The target is the hydrogenase small subunit from Clostridium.

Target sequence: MHERGLIKRAIDEIHNGEAKKINFVWMEANGCTGNIISFLNADQPDVPYFLKEMVNLKFSPSLMQAEGEVAYEEFLEVLDTNFLLGVEGALTNMDEGFYNIFATYKGRRIPTVEAISLASKKAKAIIAIGTCASFGGISAARPNPTGCTSLGGFLGREVINIPGCPANPLWVMGTIASIILNKKVEVDEKGRPIMFFKETNHTNCPRRSYFDNKVFADKLGDKECMIKVGCKGPITKAYCPLGLWNSRINWPVEANTPCIGCASELFPDGTEPFVK

Starting minibinder sequence: MRLKARKAKAIELAKILLILLQQNGKLDAEKLEEAEEEAERKLRAEEESRYGDHDALRFRYDVSSEDYDITIYVFVDRDSGRVVGVKVHLKKR

In silico complex, binder last:
Amino acid sequence: MHERGLIKRAIDEIHNGEAKKINFVWMEANGCTGNIISFLNADQPDVPYFLKEMVNLKFSPSLMQAEGEVAYEEFLEVLDTNFLLGVEGALTNMDEGFYNIFATYKGRRIPTVEAISLASKKAKAIIAIGTCASFGGISAARPNPTGCTSLGGFLGREVINIPGCPANPLWVMGTIASIILNKKVEVDEKGRPIMFFKETNHTNCPRRSYFDNKVFADKLGDKECMIKVGCKGPITKAYCPLGLWNSRINWPVEANTPCIGCASELFPDGTEPFVK
Amino acid sequence: MRLKARKAKAIELAKILLILLQQNGKLDAEKLEEAEEEAERKLRAEEESRYGDHDALRFRYDVSSEDYDITIYVFVDRDSGRVVGVKVHLKKR
Repeated sequence: MHERGLIKRAIDEIHNGEAKKINFVWMEANGCTGNIISFLNADQPDVPYFLKEMVNLKFSPSLMQAEGEVAYEEFLEVLDTNFLLGVEGALTNMDEGFYNIFATYKGRRIPTVEAISLASKKAKAIIAIGTCASFGGISAARPNPTGCTSLGGFLGREVINIPGCPANPLWVMGTIASIILNKKVEVDEKGRPIMFFKETNHTNCPRRSYFDNKVFADKLGDKECMIKVGCKGPITKAYCPLGLWNSRINWPVEANTPCIGCASELFPDGTEPFVK
Repeated sequence: MRLKARKAKAIELAKILLILLQQNGKLDAEKLEEAEEEAERKLRAEEESRYGDHDALRFRYDVSSEDYDITIYVFVDRDSGRVVGVKVHLKKR
């Protein structure tokens, strides 16, 4: 079943009473807020429709800066419901966890990693959103002075990993739809949903014939295979050539730029223009 | 990009944030449509603002519910016209 058909099926079953709308707790650890902003900017699938029909999105610190003990008590109440835990950003115990503070409750500052750990014990499923949460990513880039790790590494357990920097909203929504339908999310050895992370970007690249015939781009903007200008499609399992970005218009290679490998376990490897 | 196009983008995001507020019990369901319409009329650009490394135009909309004073901010990059940030401040009365 294609991801859009899966989303539509989940919504239909909620309308028919065969499935239930689910609480989705989105927490932000250490990193930029690029995944939640990318998610909210998605217009295919339609985010307003997704929020109205499929999930109740809870507790995104970049979105809802609630005050005081009421905010933390509301968080605890959500943990007693049927909910999914989504975490973006990498995790650290630096400074006993106070490096990132989630809330203040009864005079105590609650580290974000404590709140995530608590939620992880009660969640129906745990989803690492983005490469930082999935594999460490930019937040754990060498020399890693904050000691950041992946969500699964921090928790010491298997989680669903949806890498990307940012992750494509389609991959997040499709995975949630599977869970709502009580379908097993089949994952690979790295915890990535096979539905989106089965093959490399190179395998499904529309420029693959150029690669096979050794016709390579010499510079950015050329239309040939980008392997000689730094494309990391061969090492990057993702859905970019098939699901696309920008309202299903393109992805980096079809925009005449190389894939930078942002969904790869190896990202960043130090060859990216923004990594020094 | 023209101010009108950037405002339209900010309104789209403000409506999404209003849906989230209603879903989180901060805004009554009965008032959501009215708030969305009011945001279209009253969401206003403020003078220049920085959001991270972006030169952004900050749009603001204020709404009150029974229990909360709510401020919505949407940051739109001045050059690209894309949303680069959002904030919702909730103050319980």

All structures and outcomes here are computed predictions, not measurements, and real binding may differ.

Problem: In the binder, Ile16 rests against target Pro48, Val83 grazes target Ile37 and Asn41, and His89 hydrogen-bonds to target Gln65. What does Ile16Phe + Val83Gln + His89Asn do?

Solution: The candidate is less likely to bind, by the model, and the starting sequence remains the working design. No reliable binding arrangement emerges. Phenylalanine may crowd the contact with target Pro48, but the three effects cannot be separated.

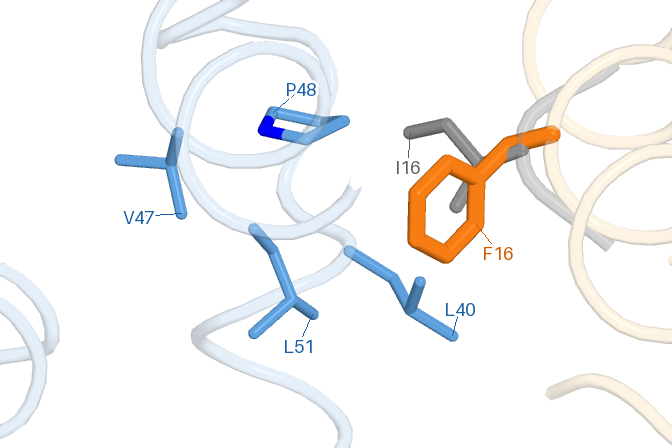
Binder Ile16Phe, with the old side chain gray and the new one orange, beside target Leu40, Val47, Pro48 and Leu51 in blue. The close-ups each come from a single predicted structure, whose polar contacts are dashed; some don't hold up in repeat predictions, and the text doesn't count them.

Problem: Val88, on the binder's fourth strand, touches target Leu63 and forms backbone hydrogen bonds with target Leu63 and Gln65. How does Val88Thr fare?

Solution: It is predicted to be tolerated, without benefit, and is not kept. Thr88 retains the bond to target Gln65 but lets go of Leu63, while binder Leu13 gains contact with target Leu40. Gains and losses may cancel.

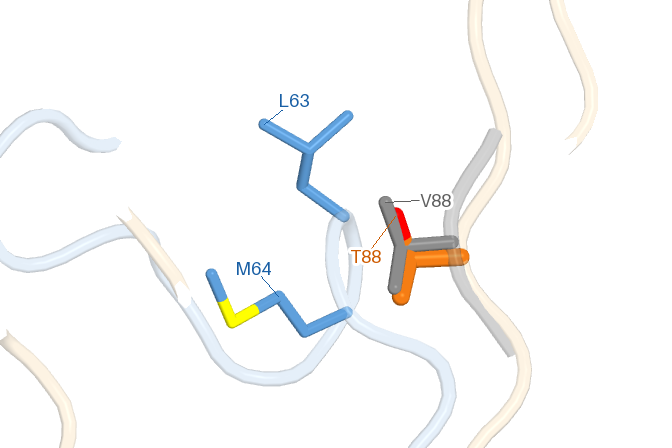
Binder Val88Thr near target Leu63 and Met64.

Problem: Leu17, on the binder's first helix, only brushes target Leu63. What follows from Leu17Phe?

Solution: The modelled interface is about as good as before, so leucine stays. The ring reaches target Leu40 and Leu63, showing that extra hydrophobic contact need not bring an advantage.

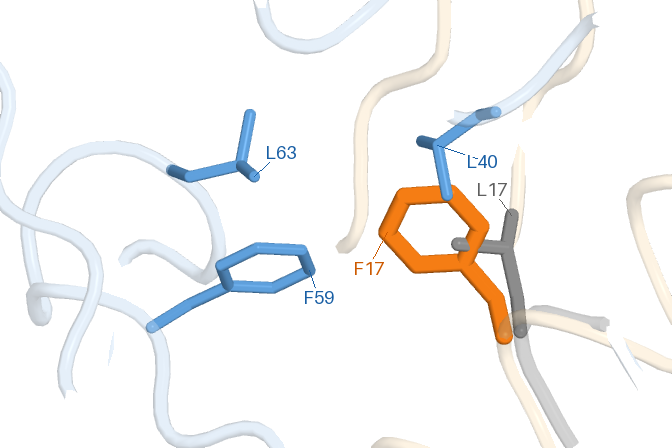
Binder Leu17Phe with target Leu40, Phe59 and Leu63.

Problem: Binder Asn24 hydrogen-bonds to the backbone of target Leu57 and lies against target Lys58 and Met64. Binder Val83 skims target Ile37 and Asn41, and binder Leu90 meets target Ala66. What about Asn24Ile + Val83Tyr + Leu90Val?

Solution: This candidate is expected to be a far weaker binder and is dropped. The model cannot place it with confidence. Isoleucine's side chain cannot hydrogen-bond as asparagine's does, a plausible cost, though the other substitutions may contribute.

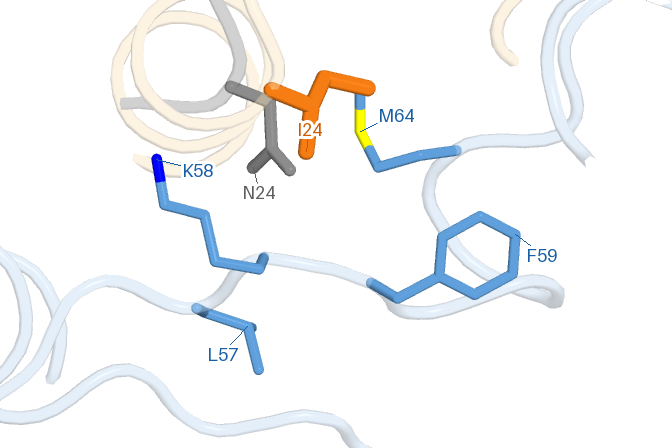
Binder Asn24Ile beside target Leu57, Lys58, Phe59 and Met64.

Problem: Leu20, on the binder's first helix, sits against target Leu51 and Leu57. What is the effect of Leu20Lys?

Solution: The substitution is predicted to be damaging, and the working design stands. The candidate's position on the target becomes uncertain, probably because a charged group is costly to bury among leucines.

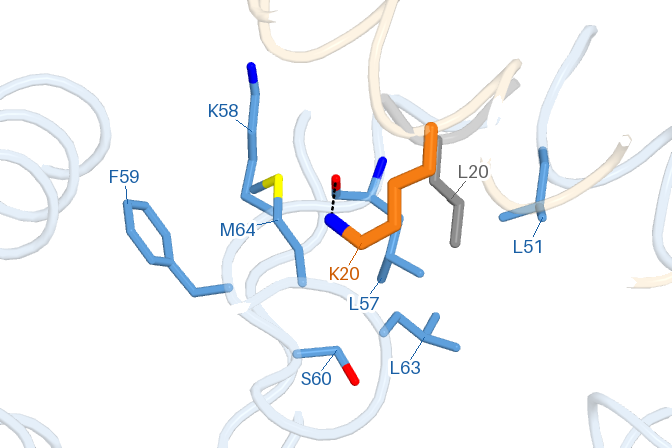
Binder Leu20Lys among target residues including Leu51, Leu57, Leu63 and Met64.

Problem: Glu36, on the binder's second helix, makes glancing contact with target Lys52. Does Glu36Asp matter?

Solution: By the model, binding is about equally likely, and glutamate is retained. The shorter aspartate has no consistent target partner, while binder Leu13 picks up target Leu40. The original contact seems to contribute little here.

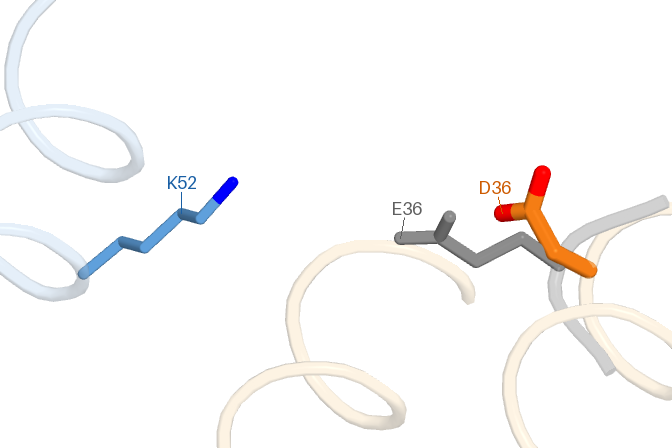
Binder Glu36Asp and target Lys52.

Problem: Binder loop residue Lys26 forms a salt bridge with target Glu74. On the binder's fourth strand, Lys87 grazes target Ser62 and Leu63, and Leu90 touches target Ala66. How does Lys26Glu + Lys87His + Leu90Ile compare?

Solution: The modelled interface deteriorates sharply, and the candidate is set aside. There is no dependable complex to inspect, but repulsion between the new glutamate and target Glu74 is a reasonable suspect.

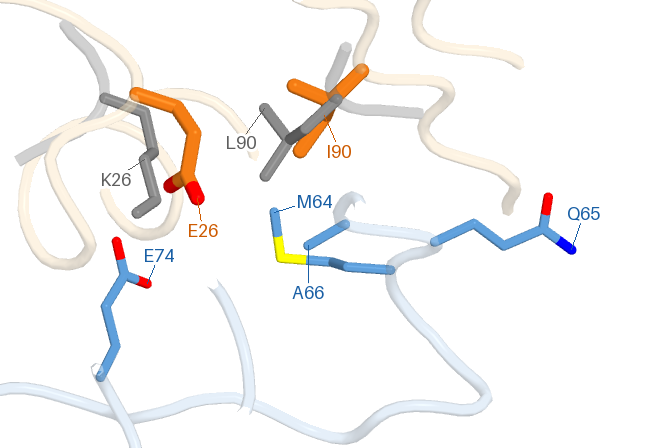
Binder Lys26Glu + Leu90Ile with target Met64, Gln65, Ala66 and Glu74.

Problem: On the binder's first helix, Glu12 has no regular target contact and Leu20 meets target Leu51 and Leu57. Binder loop residue Val83 brushes target Ile37 and Asn41. What does Glu12Tyr + Leu20Ile + Val83Met bring?

Solution: The candidate is expected to be a stronger binder and becomes the working design. Tyr12 hydrogen-bonds to the backbone of target Val47 and leans on target Pro48. Ile20 keeps both leucine contacts and adds target Leu63 and Met64, while Met83 settles against target Ile37 and Leu40. Binder Lys9 also gains a hydrogen bond to target Asn41, though binder Leu90 leaves target Ala66. Fuller coverage of this hydrophobic surface probably helps, but no single substitution can take the credit.

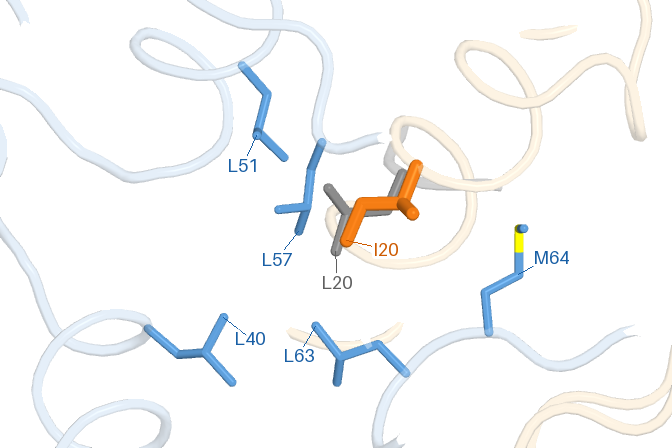
Binder Leu20Ile amid target Leu40, Leu51, Leu57, Leu63 and Met64.

Problem: In the binder, Lys9 bonds to target Asn41, Tyr12 engages target Val47 and Pro48, and Val86 rests on target Leu63. What happens with Lys9Glu + Tyr12Phe + Val86Glu?

Solution: Binding becomes less likely, by the model, so none is kept. Phe12 still touches target Pro48 but, lacking the hydroxyl, loses the hydrogen bond. Glu9 only skims target Asn41, and Glu86 has faint contact with target Ser62 and Leu63. Any of these losses could matter.

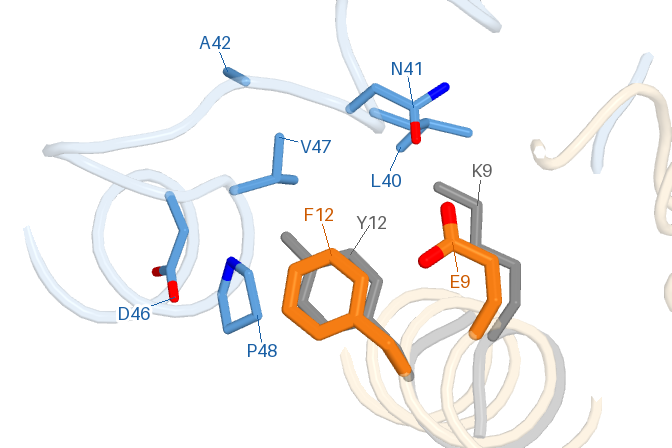
Binder Lys9Glu + Tyr12Phe near target residues including Asn41, Asp46, Val47 and Pro48.

Problem: Binder Ile16 contacts target Leu40, Val47 and Pro48, and binder Ile19 contacts target Pro48, Leu51 and Lys52. Binder Leu90 now only grazes target Gln65 and Glu67. How does Ile16Asp + Ile19Glu + Leu90Asn fare?

Solution: The combination is predicted to be damaging and is discarded. Both acids form salt bridges with target Lys52, and Asn90 hydrogen-bonds to the target backbone at Gln65 and Glu67. However, Asp16 lies near the like charge of target Asp46, and binder Lys9 and Tyr12 lose their hydrogen bonds. The new polar contacts apparently cannot repay these costs and the lost hydrophobic packing.

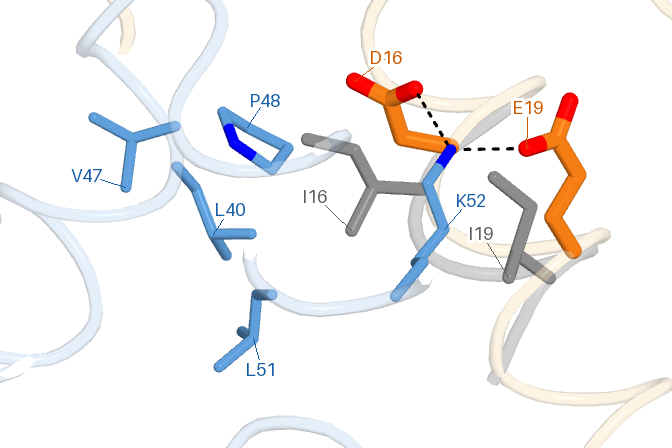
Binder Ile16Asp + Ile19Glu with target Leu40, Val47, Pro48, Leu51 and Lys52.

Problem: Gln23, on the binder's first helix, hydrogen-bonds to the target backbone at Leu51, Val55 and Leu57. Binder Lys9 and Tyr12 bond to target Asn41 and Val47, respectively. What results from Lys9Ala + Tyr12Phe + Gln23Met?

Solution: A much weaker binder is expected, and the working design is unchanged. The binder shifts: Ala9 loses touch with the target, Phe12 lies against target Asn41, and Met23 meets target Leu51 and Lys52. None of the new side chains can reproduce the old hydrogen bonds, which likely held the helix in register.

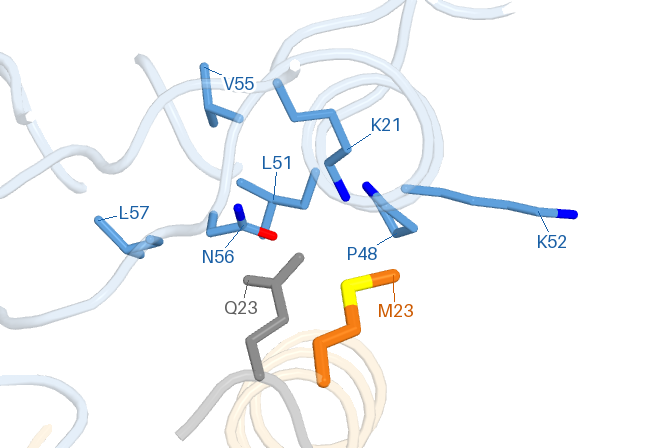
Binder Gln23Met beside target residues including Leu51, Lys52, Val55 and Leu57.

Problem: Besides bonding to the target backbone, binder Gln23 touches target Asn56. Binder Glu36 now forms a salt bridge with target Lys52, and binder Leu90 skims target Gln65 and Glu67. What does Gln23Ser + Glu36Trp + Leu90His do?

Solution: The candidate is far less likely to bind, by the model, and is not carried forward. No trustworthy placement is found. Serine is probably too short to span glutamine's partners, and tryptophan cannot form the salt bridge, but their shares of the damage are unknown.

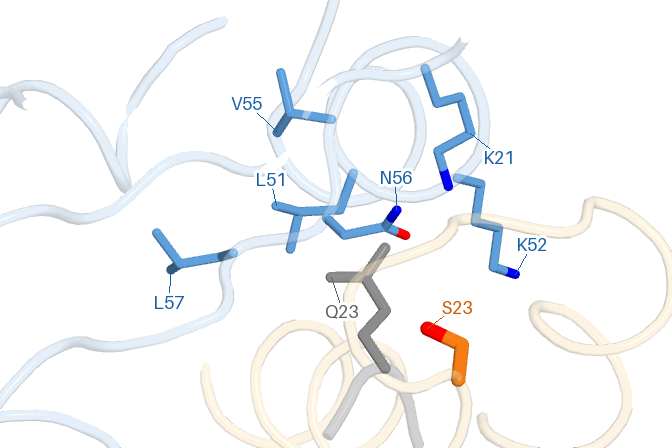
Binder Gln23Ser, overlaid on the working design's pose, near target Leu51, Val55, Asn56 and Leu57.

Problem: Binder Lys26 lies against target Met64 and pairs with target Glu74. What does Lys26Glu do alone?

Solution: The modelled interface deteriorates, so lysine stays. Glu26 still touches target Met64 but puts negative charge beside target Glu74. Trading attraction for repulsion is the likely cause, consistent with the earlier combination containing this substitution.

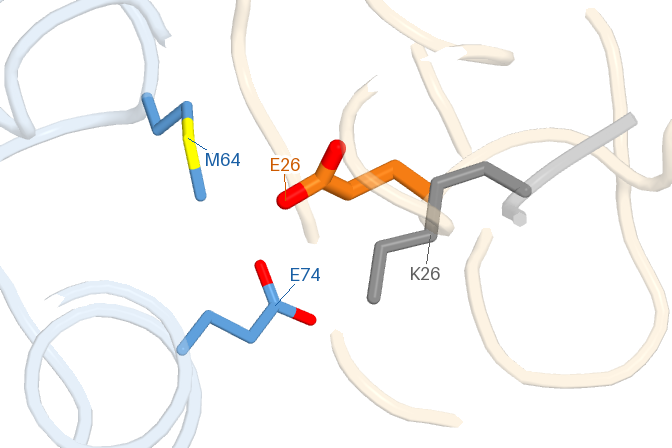
Binder Lys26Glu with target Met64 and Glu74.

Problem: In the current working design, binder Val88 has only light contact with target Leu63. How does Val88Thr fare in this setting?

Solution: It is predicted to be advantageous and joins the working design. Thr88 merely brushes target Gln65, while binder Tyr12 gains a hydrogen bond to the backbone of target Leu40. The local contacts do not explain the gain. Since the same substitution was neutral earlier, its value appears to depend on the surrounding sequence.

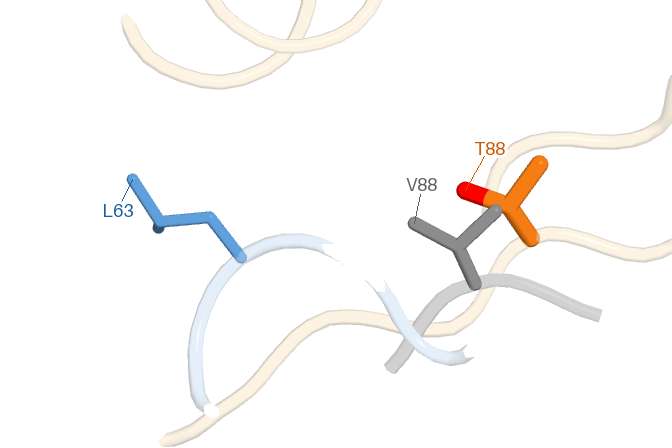
Binder Val88Thr beside target Leu63.

Problem: Binder Ile16 rests against target Val47 and Pro48. What follows from Ile16Tyr?

Solution: The modelled interface deteriorates greatly, and isoleucine is retained. Tyr16 contacts target Leu40 and Pro48 and hydrogen-bonds to the latter's backbone. Yet the binder moves, and its Tyr12 loses the bonds to target Leu40 and Val47 and its contact with target Asp46. The ring probably needs more room than this site offers, which would also fit the earlier candidate containing Ile16Phe.

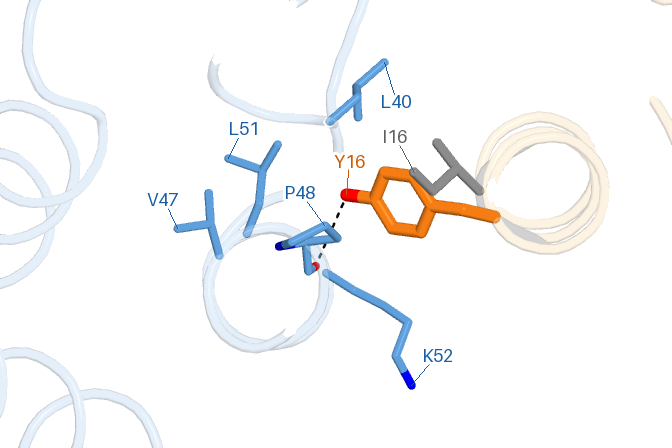
Binder Ile16Tyr among target Leu40, Val47, Pro48, Leu51 and Lys52.

The best design overall carries Glu12Tyr + Leu20Ile + Val83Met + Val88Thr. By the model, it is far more likely to bind than the start, and its interface is predicted with confidence.

Final sequence: MRLKARKAKAIYLAKILLIILQQNGKLDAEKLEEAEEEAERKLRAEEESRYGDHDALRFRYDVSSEDYDITIYVFVDRDSGRMVGVKTHLKKR

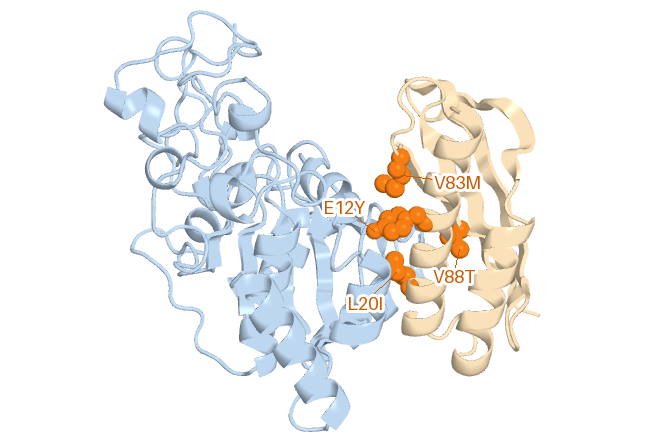
The final complex, with the target pale blue, the binder pale orange and side chains that differ from the start as orange spheres.

The predictions favor a binder whose first helix presents aliphatic side chains to the target's hydrophobic surface. Binder Leu13, Ile16, Ile19 and Ile20 cover target Leu40, Val47, Pro48, Leu51, Leu57, Leu63 and Met64, supported by binder Met83 and Val86. Around this core, they favor side chains that hydrogen-bond to the target backbone, namely binder Tyr12, Gln23 and Asn24, although these positions change only in combinations. At the edges, binder Lys9 bonds to target Asn41, and binder Lys26 and Glu36 complement the charges of target Glu74 and Lys52. Binder Thr88 helps in the improved sequence, for unclear reasons.

The predictions argue against charges on the binder's hydrophobic face, an aromatic ring at its position 16, an acid at its position 26, and combinations that strip away the hydrogen bonds to the target backbone.